Interviewer: A tryptophan stands out at this site, just beyond a loop rich in acidic residues. Whose surface is this, and what faces it?

Designer: The target is the UPF0225 protein CWE24_11280, or possibly one domain of it, and the binder is a nanobody. All structures and outcomes here are computed predictions, plausible but untested by experiment.

Interviewer: The target sequence is: MNKPVSKKCPCGGGKYAKCCEPFHTGTKLPRTPEELMRSRYSAYARGLTEYVRSSWHPSTLPEGLTLEDNPEWLQLQIIATGSHGNRGYVHFKAYFQVDDDIGVMEEQSHFVREQGRWYYLEGEVVDA

The starting nanobody is: EVQLVESGGGLVQAGGSLRLSCVASGIIRLGDRLAWYRQPPGNERDWVATIRAFEKSYADSVKGRFTVSRDNAKNTLYLQMNSLEPEDTATYYCWDDRNKIWGQGTLVTVSS

Modelled complex:
Amino acid sequence: MNKPVSKKCPCGGGKYAKCCEPFHTGTKLPRTPEELMRSRYSAYARGLTEYVRSSWHPSTLPEGLTLEDNPEWLQLQIIATGSHGNRGYVHFKAYFQVDDDIGVMEEQSHFVREQGRWYYLEGEVVDA
Amino acid sequence: EVQLVESGGGLVQAGGSLRLSCVASGIIRLGDRLAWYRQPPGNERDWVATIRAFEKSYADSVKGRFTVSRDNAKNTLYLQMNSLEPEDTATYYCWDDRNKIWGQGTLVTVSS
């Protein structure tokens, strides 16, 4: 069940209905690693676990994935993106709130394209 | 160098609960992948649960009964085990995927 939601897209790209919602409903597919990453961030923020799973490459998808401890996601900051052939990356900071504390997750996520579709493959921690 | 030490194992009757702890000697970061594995007597080490940031995953055999969690301020990983069954009898290990290290293990015996 979705929580009551803001009309703003969590990823910062404007109104949800015109930003990430088409990806979440399957009306559009992400065309770049950045589009996929933004759509996955928004899915985490809205608790859309099935989108997180379906956009994850099968070879690395964790068995039994849950988002039960999902924090309040505050802001996504894209630092860099790139692609080379059927591989891509997004380097980002994601800010979150747990209780009264604000934290940051900095990650370089890696993506692969198979049969015209981008998938999240894995992420690596960027040292703070 | 990170070192991992499990505790909380013991003898418990079927239907009971136990909470395992895994304390790290070094800093555990939010993005680190940490996991619990278990090795039943005479068998291979099987994956149980993983936590990374706010993502959790569970083996089918424990889903709904076990909960993985962490307390980063204490550099501690937890496994809450409820509705224990004799088949859960094993030595439980924690695993740090970044450093590729295992803990020493803690024995859990579930009696019928």

How do they meet?

Designer: Mostly through the binder's CDR2, which runs along the target's loop from P62 to W73 and reaches a neighbouring helix and strands. CDR1 touches the target's F96 and D127. Numbering is sequential along each chain, with no antibody scheme. Changed positions always belong to the binder, and the residues they contact belong to the target.

Interviewer: The first variant has D to L at position 32 in CDR1 and E to V at position 55 in CDR2. What happens?

Designer: It is expected to be a much weaker binder than the start, with no reliable pose. D32 only grazes V125, but E55 hydrogen-bonds to Y44 and rests against W56 and L65. Valine may be too short to fill that space.

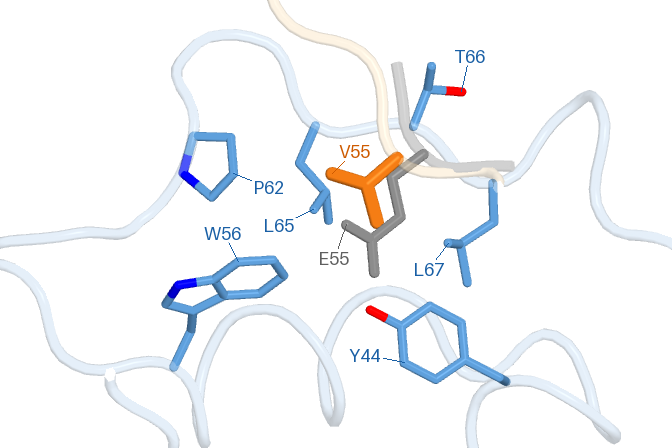
E to V at position 55 near the target's Y44, W56 and L65, with the old side chain gray, the new one orange and target residues blue. Each close-up shows one of several predicted models, with close polar atoms joined by dashes; some don't hold up in repeat predictions, and the text doesn't count them.

Interviewer: What about F to Y at position 54 with S to N at position 57, both in CDR2?

Designer: Again we expect a far weaker binder, and its placement is uncertain. F54 lies in a largely nonpolar patch including P71, W73 and F96, where a hydroxyl may be unwelcome. Asparagine could also crowd P62, which S57 touches.

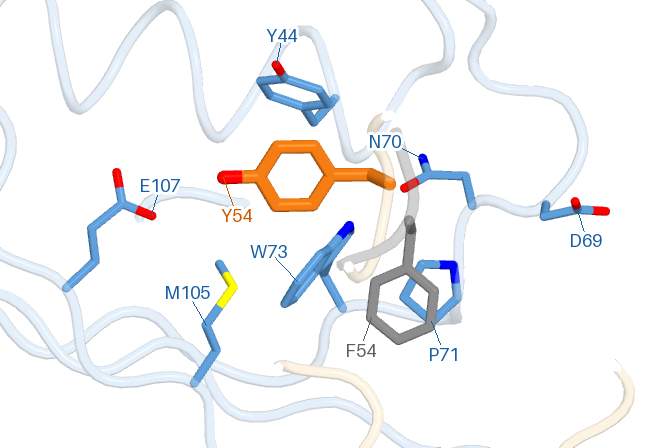
F to Y at position 54, with the target's D69, P71 and W73.

Interviewer: And G to P at position 31 in CDR1, with K to H at position 56 in CDR2?

Designer: A much weaker binder is expected, without a dependable pose. K56 forms salt bridges with E68 and D69, which a mostly neutral histidine would struggle to keep. G31 hardly touches the target, though proline could distort its loop.

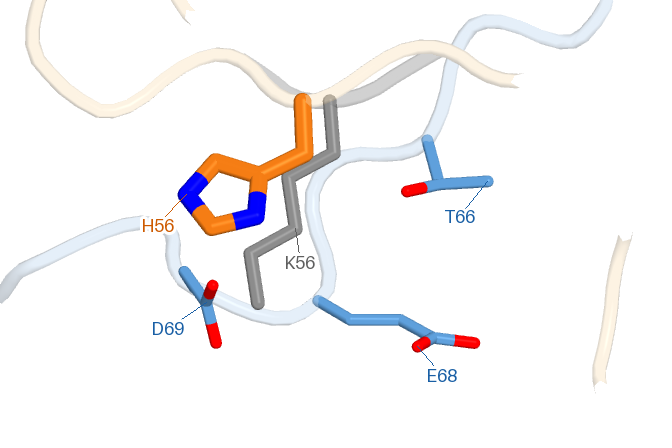
K to H at position 56, with the target's T66, E68 and D69.

Interviewer: Suppose it is K to R at position 56 and Y to F at position 58.

Designer: That too is expected to be a far weaker binder, and no pose is convincing. Arginine keeps the charge but alters its shape and reach, while phenylalanine lacks the hydroxyl that Y58 can offer E68. Either could matter.

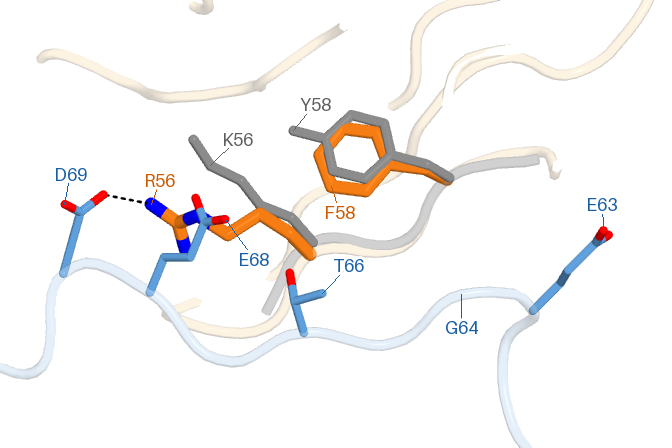
K to R at position 56 and Y to F at position 58, with the target's E63, E68 and D69.

Interviewer: Next come E to Y at position 55 and A to K at position 59, both in CDR2.

Designer: This variant is expected to be a stronger binder and becomes the running best. Y55 gives up the hydrogen bond to Y44 but lies against W56, P62 and L65, a nonpolar surface that plausibly suits a ring better than a carboxylate. Position 59 only brushes E63, before and after. Meanwhile, the binder's F54 shifts from P71, F96 and V98 toward Y44 and M105, and its Y58 gains a backbone hydrogen bond with G64. Both changes carry forward, with their shares of the credit unresolved.

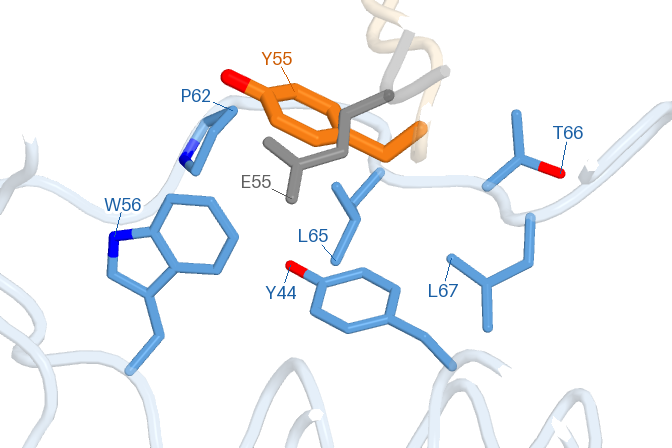
E to Y at position 55, with the target's W56, P62 and L65.

Interviewer: From there, how do S to Y at position 57 and Y to L at position 58 fare?

Designer: The expectation is a much weaker binder than the running best, with no trustworthy pose. S57 sits lightly beside the stretch from P62 to L65, and Y58 pairs its backbone with E63 and G64 while touching T66. A bulky ring at 57 might pry those backbones apart.

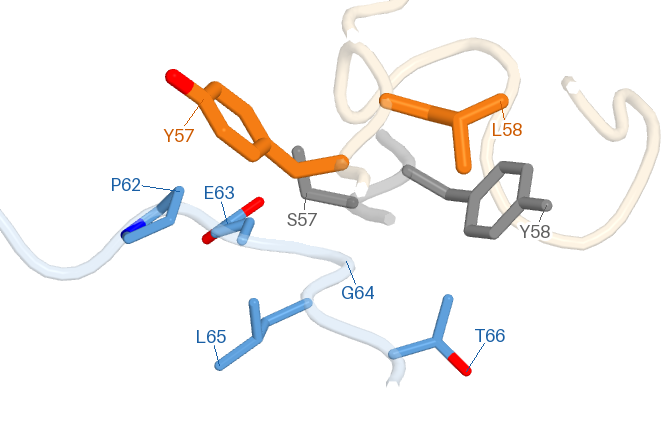
S to Y at position 57 and Y to L at position 58, with the target's P62 to T66.

Interviewer: What of Y to R at position 55, with R to I at position 98 in CDR3?

Designer: It is expected to be a far weaker binder, and it finds no clear placement. R98 scarcely reaches D127, so I suspect position 55, where a charge replaces the ring lying on W56, P62 and L65.

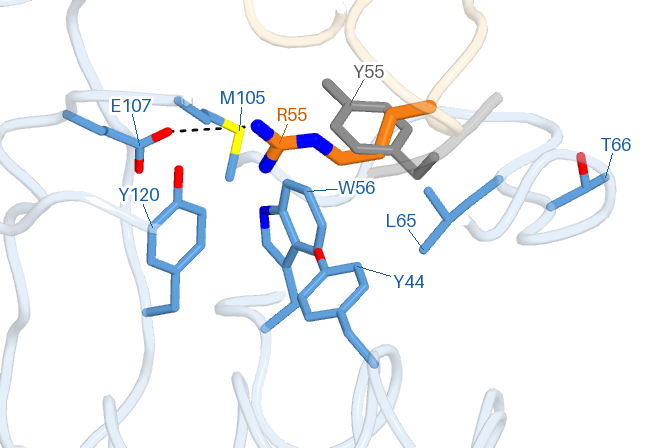
Y to R at position 55, with the target's Y44, W56 and L65.

Interviewer: Now take F to V at position 54 and K to N at position 56.

Designer: We expect a much weaker binder. V54 still touches Y44, W73 and M105, and the binder's R52 adds contact with M105. N56 keeps the backbone bond to T66, but its link to D69 goes from a salt bridge to a hydrogen bond. The partners are similar, so the cost may lie in lost bulk and charge.

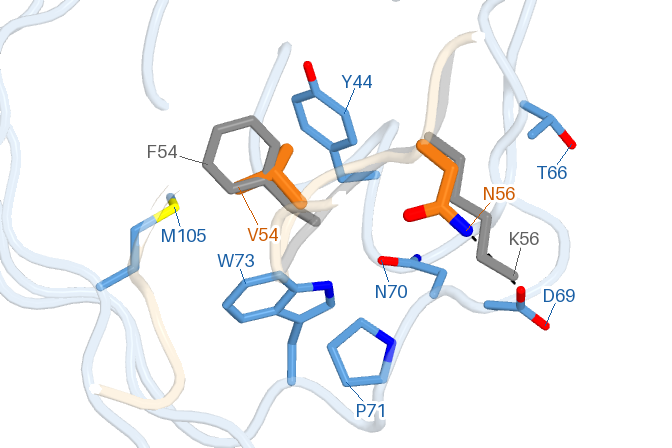
F to V at position 54 and K to N at position 56, with the target's Y44, D69 and W73.

Interviewer: And Y to I at position 55 with K to T at position 56?

Designer: A far weaker binder is expected, with its pose in doubt. Isoleucine is nonpolar but lacks tyrosine's broad face for W56 and L65, and threonine cannot form a salt bridge with D69. Branching close to the backbone might also strain the loop.

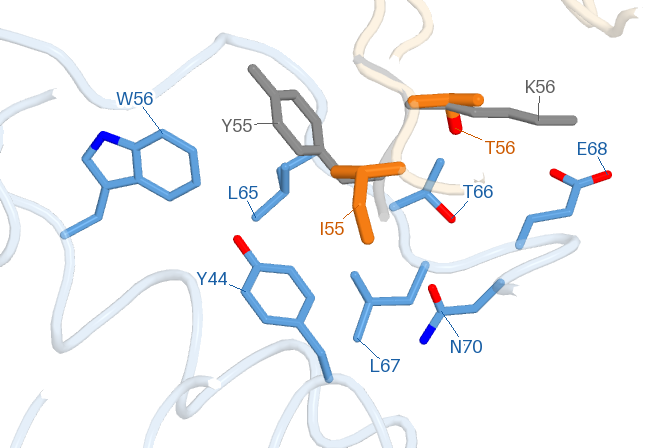
Y to I at position 55 and K to T at position 56, laid onto the earlier design's pose, with the target's W56, L65 and T66.

Interviewer: How about A to N at position 53 in CDR2, with F to V at position 54?

Designer: This is also expected to be a much weaker binder, lacking a settled pose. A53 rests on F96, an awkward neighbour for a polar amide, and valine again removes the ring lying against Y44, W73 and M105.

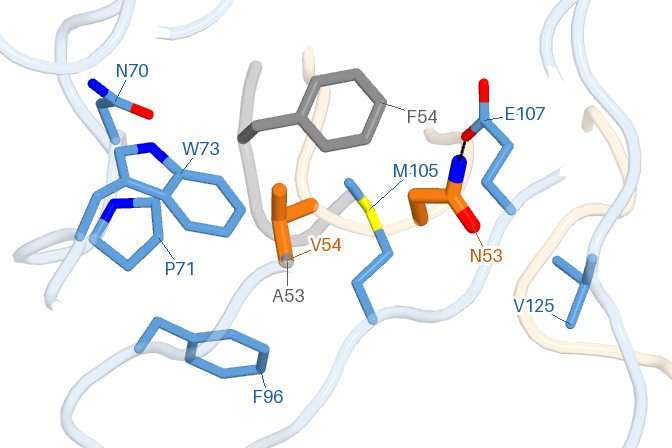
A to N at position 53 and F to V at position 54, with the target's W73, F96 and M105.

Interviewer: Then there is A to I at position 53, with R to N at position 98.

Designer: Here we expect a stronger binder, and both changes enter the running best. Alanine reaches only F96, whereas isoleucine also meets P71, W73 and M105, apparently filling a hydrophobic hollow. N98 settles against V125, where arginine only skimmed D127, so it may contribute too.

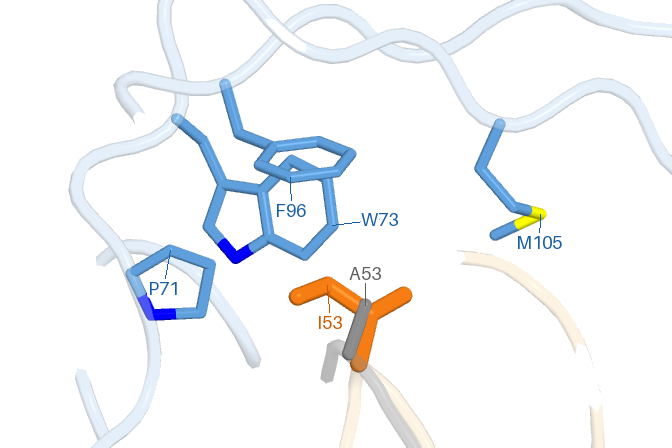
A to I at position 53, with the target's P71, W73, F96 and M105.

Interviewer: What follows from L to A at position 30 in CDR1 and R to H at position 52 in CDR2?

Designer: The variant is expected to be a stronger binder, making it the new running best. A30 still touches F96, while H52 loses arginine's salt bridge with E107 and makes little contact. Elsewhere, the binder's R29 gains V125 and its F54 gains Y41, though its Y58 leaves T66. Smaller side chains may let the loops seat better, but the contacts don't fully explain the gain.

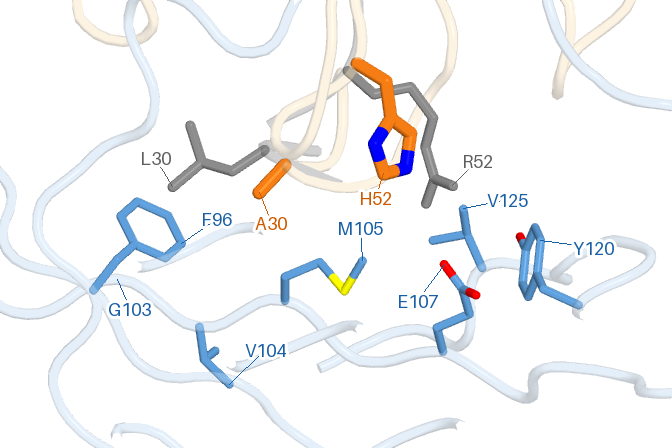
L to A at position 30 and R to H at position 52, with the target's F96, M105 and E107.

Interviewer: What if I to A at position 53 comes with Y to E at position 55?

Designer: Expect a far weaker binder, with no credible pose. Restoring these starting residues strips nonpolar bulk from both the W73 hollow and the W56 surface. The start does have a pose with them, so their effect seems to depend on the surrounding sequence.

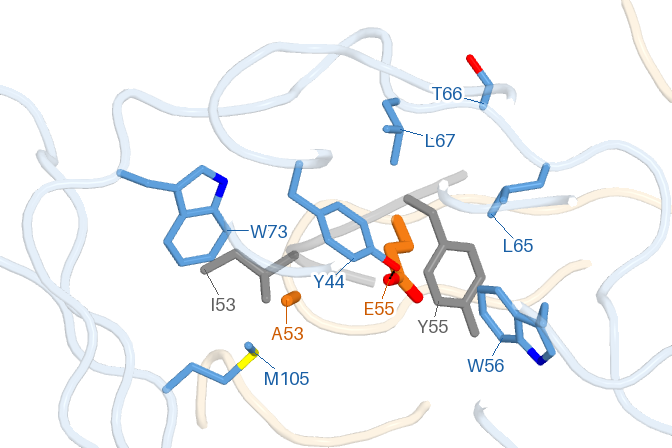
I to A at position 53 and Y to E at position 55, with the target's W56, L65 and W73.

Interviewer: And I to G at position 53, with K to A at position 59?

Designer: That is expected to be a weaker binder. Glycine makes only faint contact with P71, W73 and M105, and position 59 stays marginal. The binder's A30 and H52 pick up M105, and H52 hydrogen-bonds to E107, but its S57 loses a bond to the backbone of E63. The new contacts apparently fail to compensate.

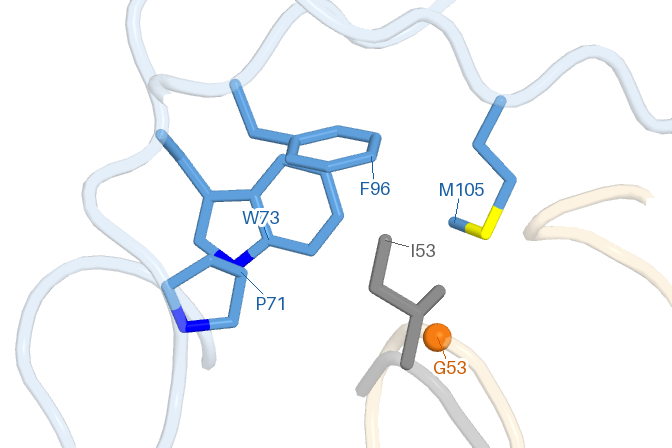
I to G at position 53, with the target's P71, W73, F96 and M105.

Interviewer: Consider K to T at position 56, again with K to A at position 59.

Designer: A much weaker binder is expected. T56 keeps the backbone bond with T66 but loses both the packing and the salt bridge with D69. The binder's S57 again lets go of E63. Since both variants with K to A at position 59 lose that bond, K59 may help indirectly.

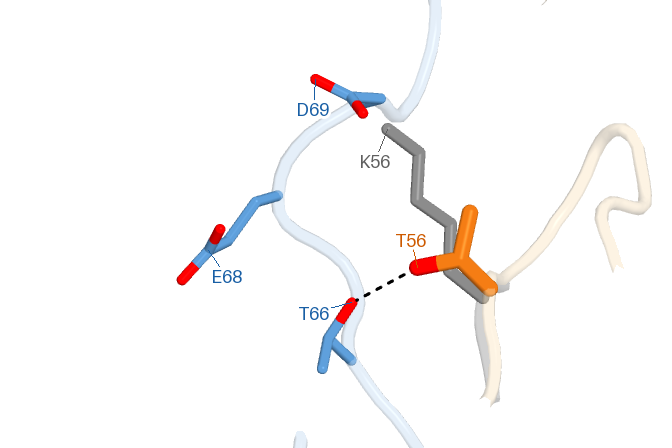
K to T at position 56, with the target's T66, E68 and D69.

Interviewer: Where do Y to N at position 55 and K to Y at position 59 lead?

Designer: To what is expected to be a far weaker binder, with no secure placement. Small, polar asparagine is probably poor cover for W56, P62 and L65, and the other change removes a positive charge near E63.

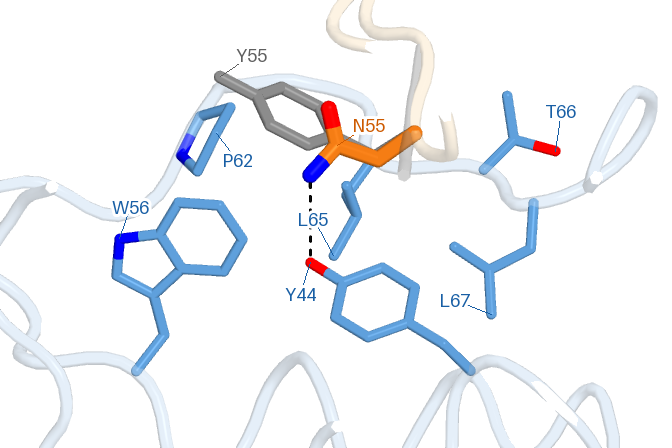
Y to N at position 55, with the target's W56, P62 and L65.

Interviewer: What about G to V at position 31 and S to R at position 57?

Designer: We expect a much weaker binder, and the pose is unresolved. Serine's hydrogen bond to the backbone of E63 suggests close quarters, perhaps too close for arginine. G31 only skims M105 and V125, but its flexibility may matter.

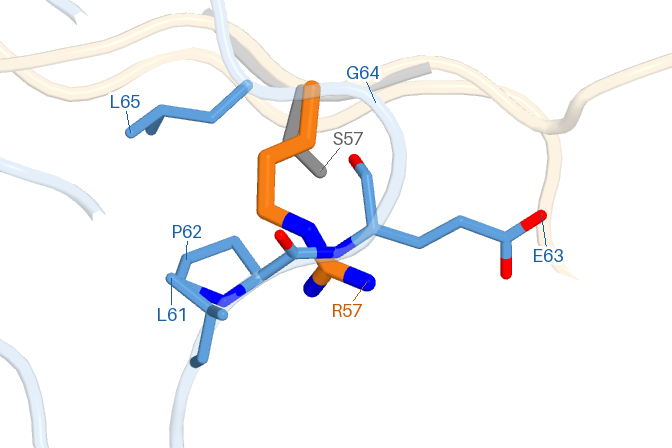
S to R at position 57, laid onto the earlier design's pose, with the target's P62, E63 and G64.

Interviewer: Suppose the rings trade places, with F to Y at position 54 and Y to F at position 55.

Designer: The swap is expected to give a weaker binder. F55 keeps W56, P62 and L65. Y54 retains Y44, W73, M105 and a backbone bond to N70, but loses Y41 and F92. Its hydroxyl may stop the ring from seating as deeply.

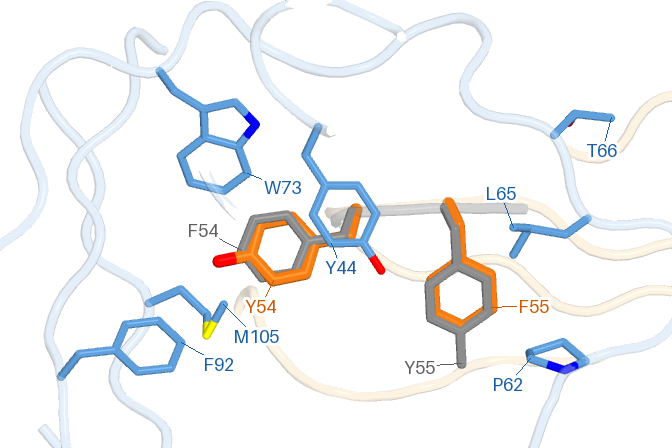
F to Y at position 54 and Y to F at position 55, with the target's Y44, L65, W73 and F92.

Interviewer: And A to I at position 30, with I to G at position 53?

Designer: This is expected to be a weaker binder. I30 adds M105 to its contact with F96, but G53 leaves the hollow nearly empty. Among other shifts, the binder's S57 gains P62, while its Y55 loses P62 and its R29 loses V125. Bulk at 30 seems no substitute for bulk at 53.

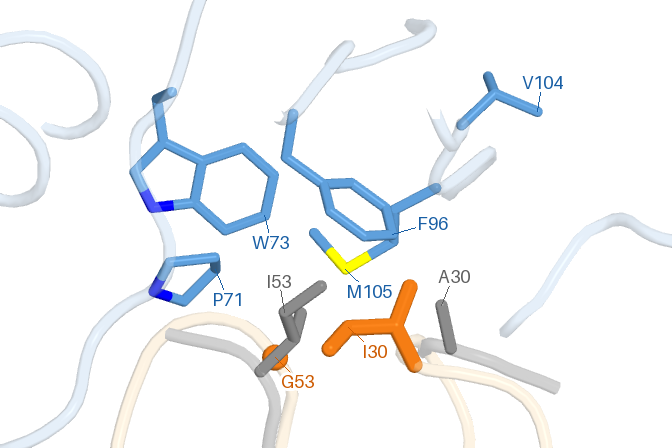
A to I at position 30 and I to G at position 53, with the target's W73, F96 and M105.

Interviewer: Which design comes out best overall?

Designer: The one carrying A30, H52, I53, Y55, K59 and N98. It is expected to be a much stronger binder than the start, and its interface is predicted with confidence.

Its sequence is: EVQLVESGGGLVQAGGSLRLSCVASGIIRAGDRLAWYRQPPGNERDWVATIHIFYKSYKDSVKGRFTVSRDNAKNTLYLQMNSLEPEDTATYYCWDDNNKIWGQGTLVTVSS

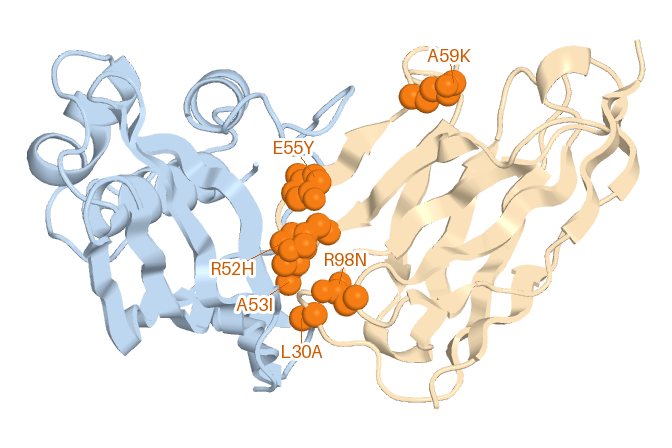
The whole final complex, with the target pale blue, the binder pale orange and side chains that differ from the start as orange spheres.

Interviewer: So what does this target want from a binder?

Designer: The predictions favor a hydrophobic core in CDR2: isoleucine at 53 against the target's P71, W73, F96 and M105, phenylalanine at 54 among its aromatic residues, and tyrosine at 55 over W56, P62 and L65. Beside that, they favor lysine at 56 for D69, a small serine at 57, and tyrosine at 58, with 56 and 58 pairing their backbones with the target's loop. At the edge, the binder's R29 pairs with D127, and the smaller A30 and H52 work well together.

Changes always come in pairs here, so each preference is an inference. Still, the predictions argue against emptying position 53, shrinking 54 or adding a hydroxyl there, putting a nonaromatic residue at 55, replacing the lysine at 56, and crowding 57 or the glycine at 31.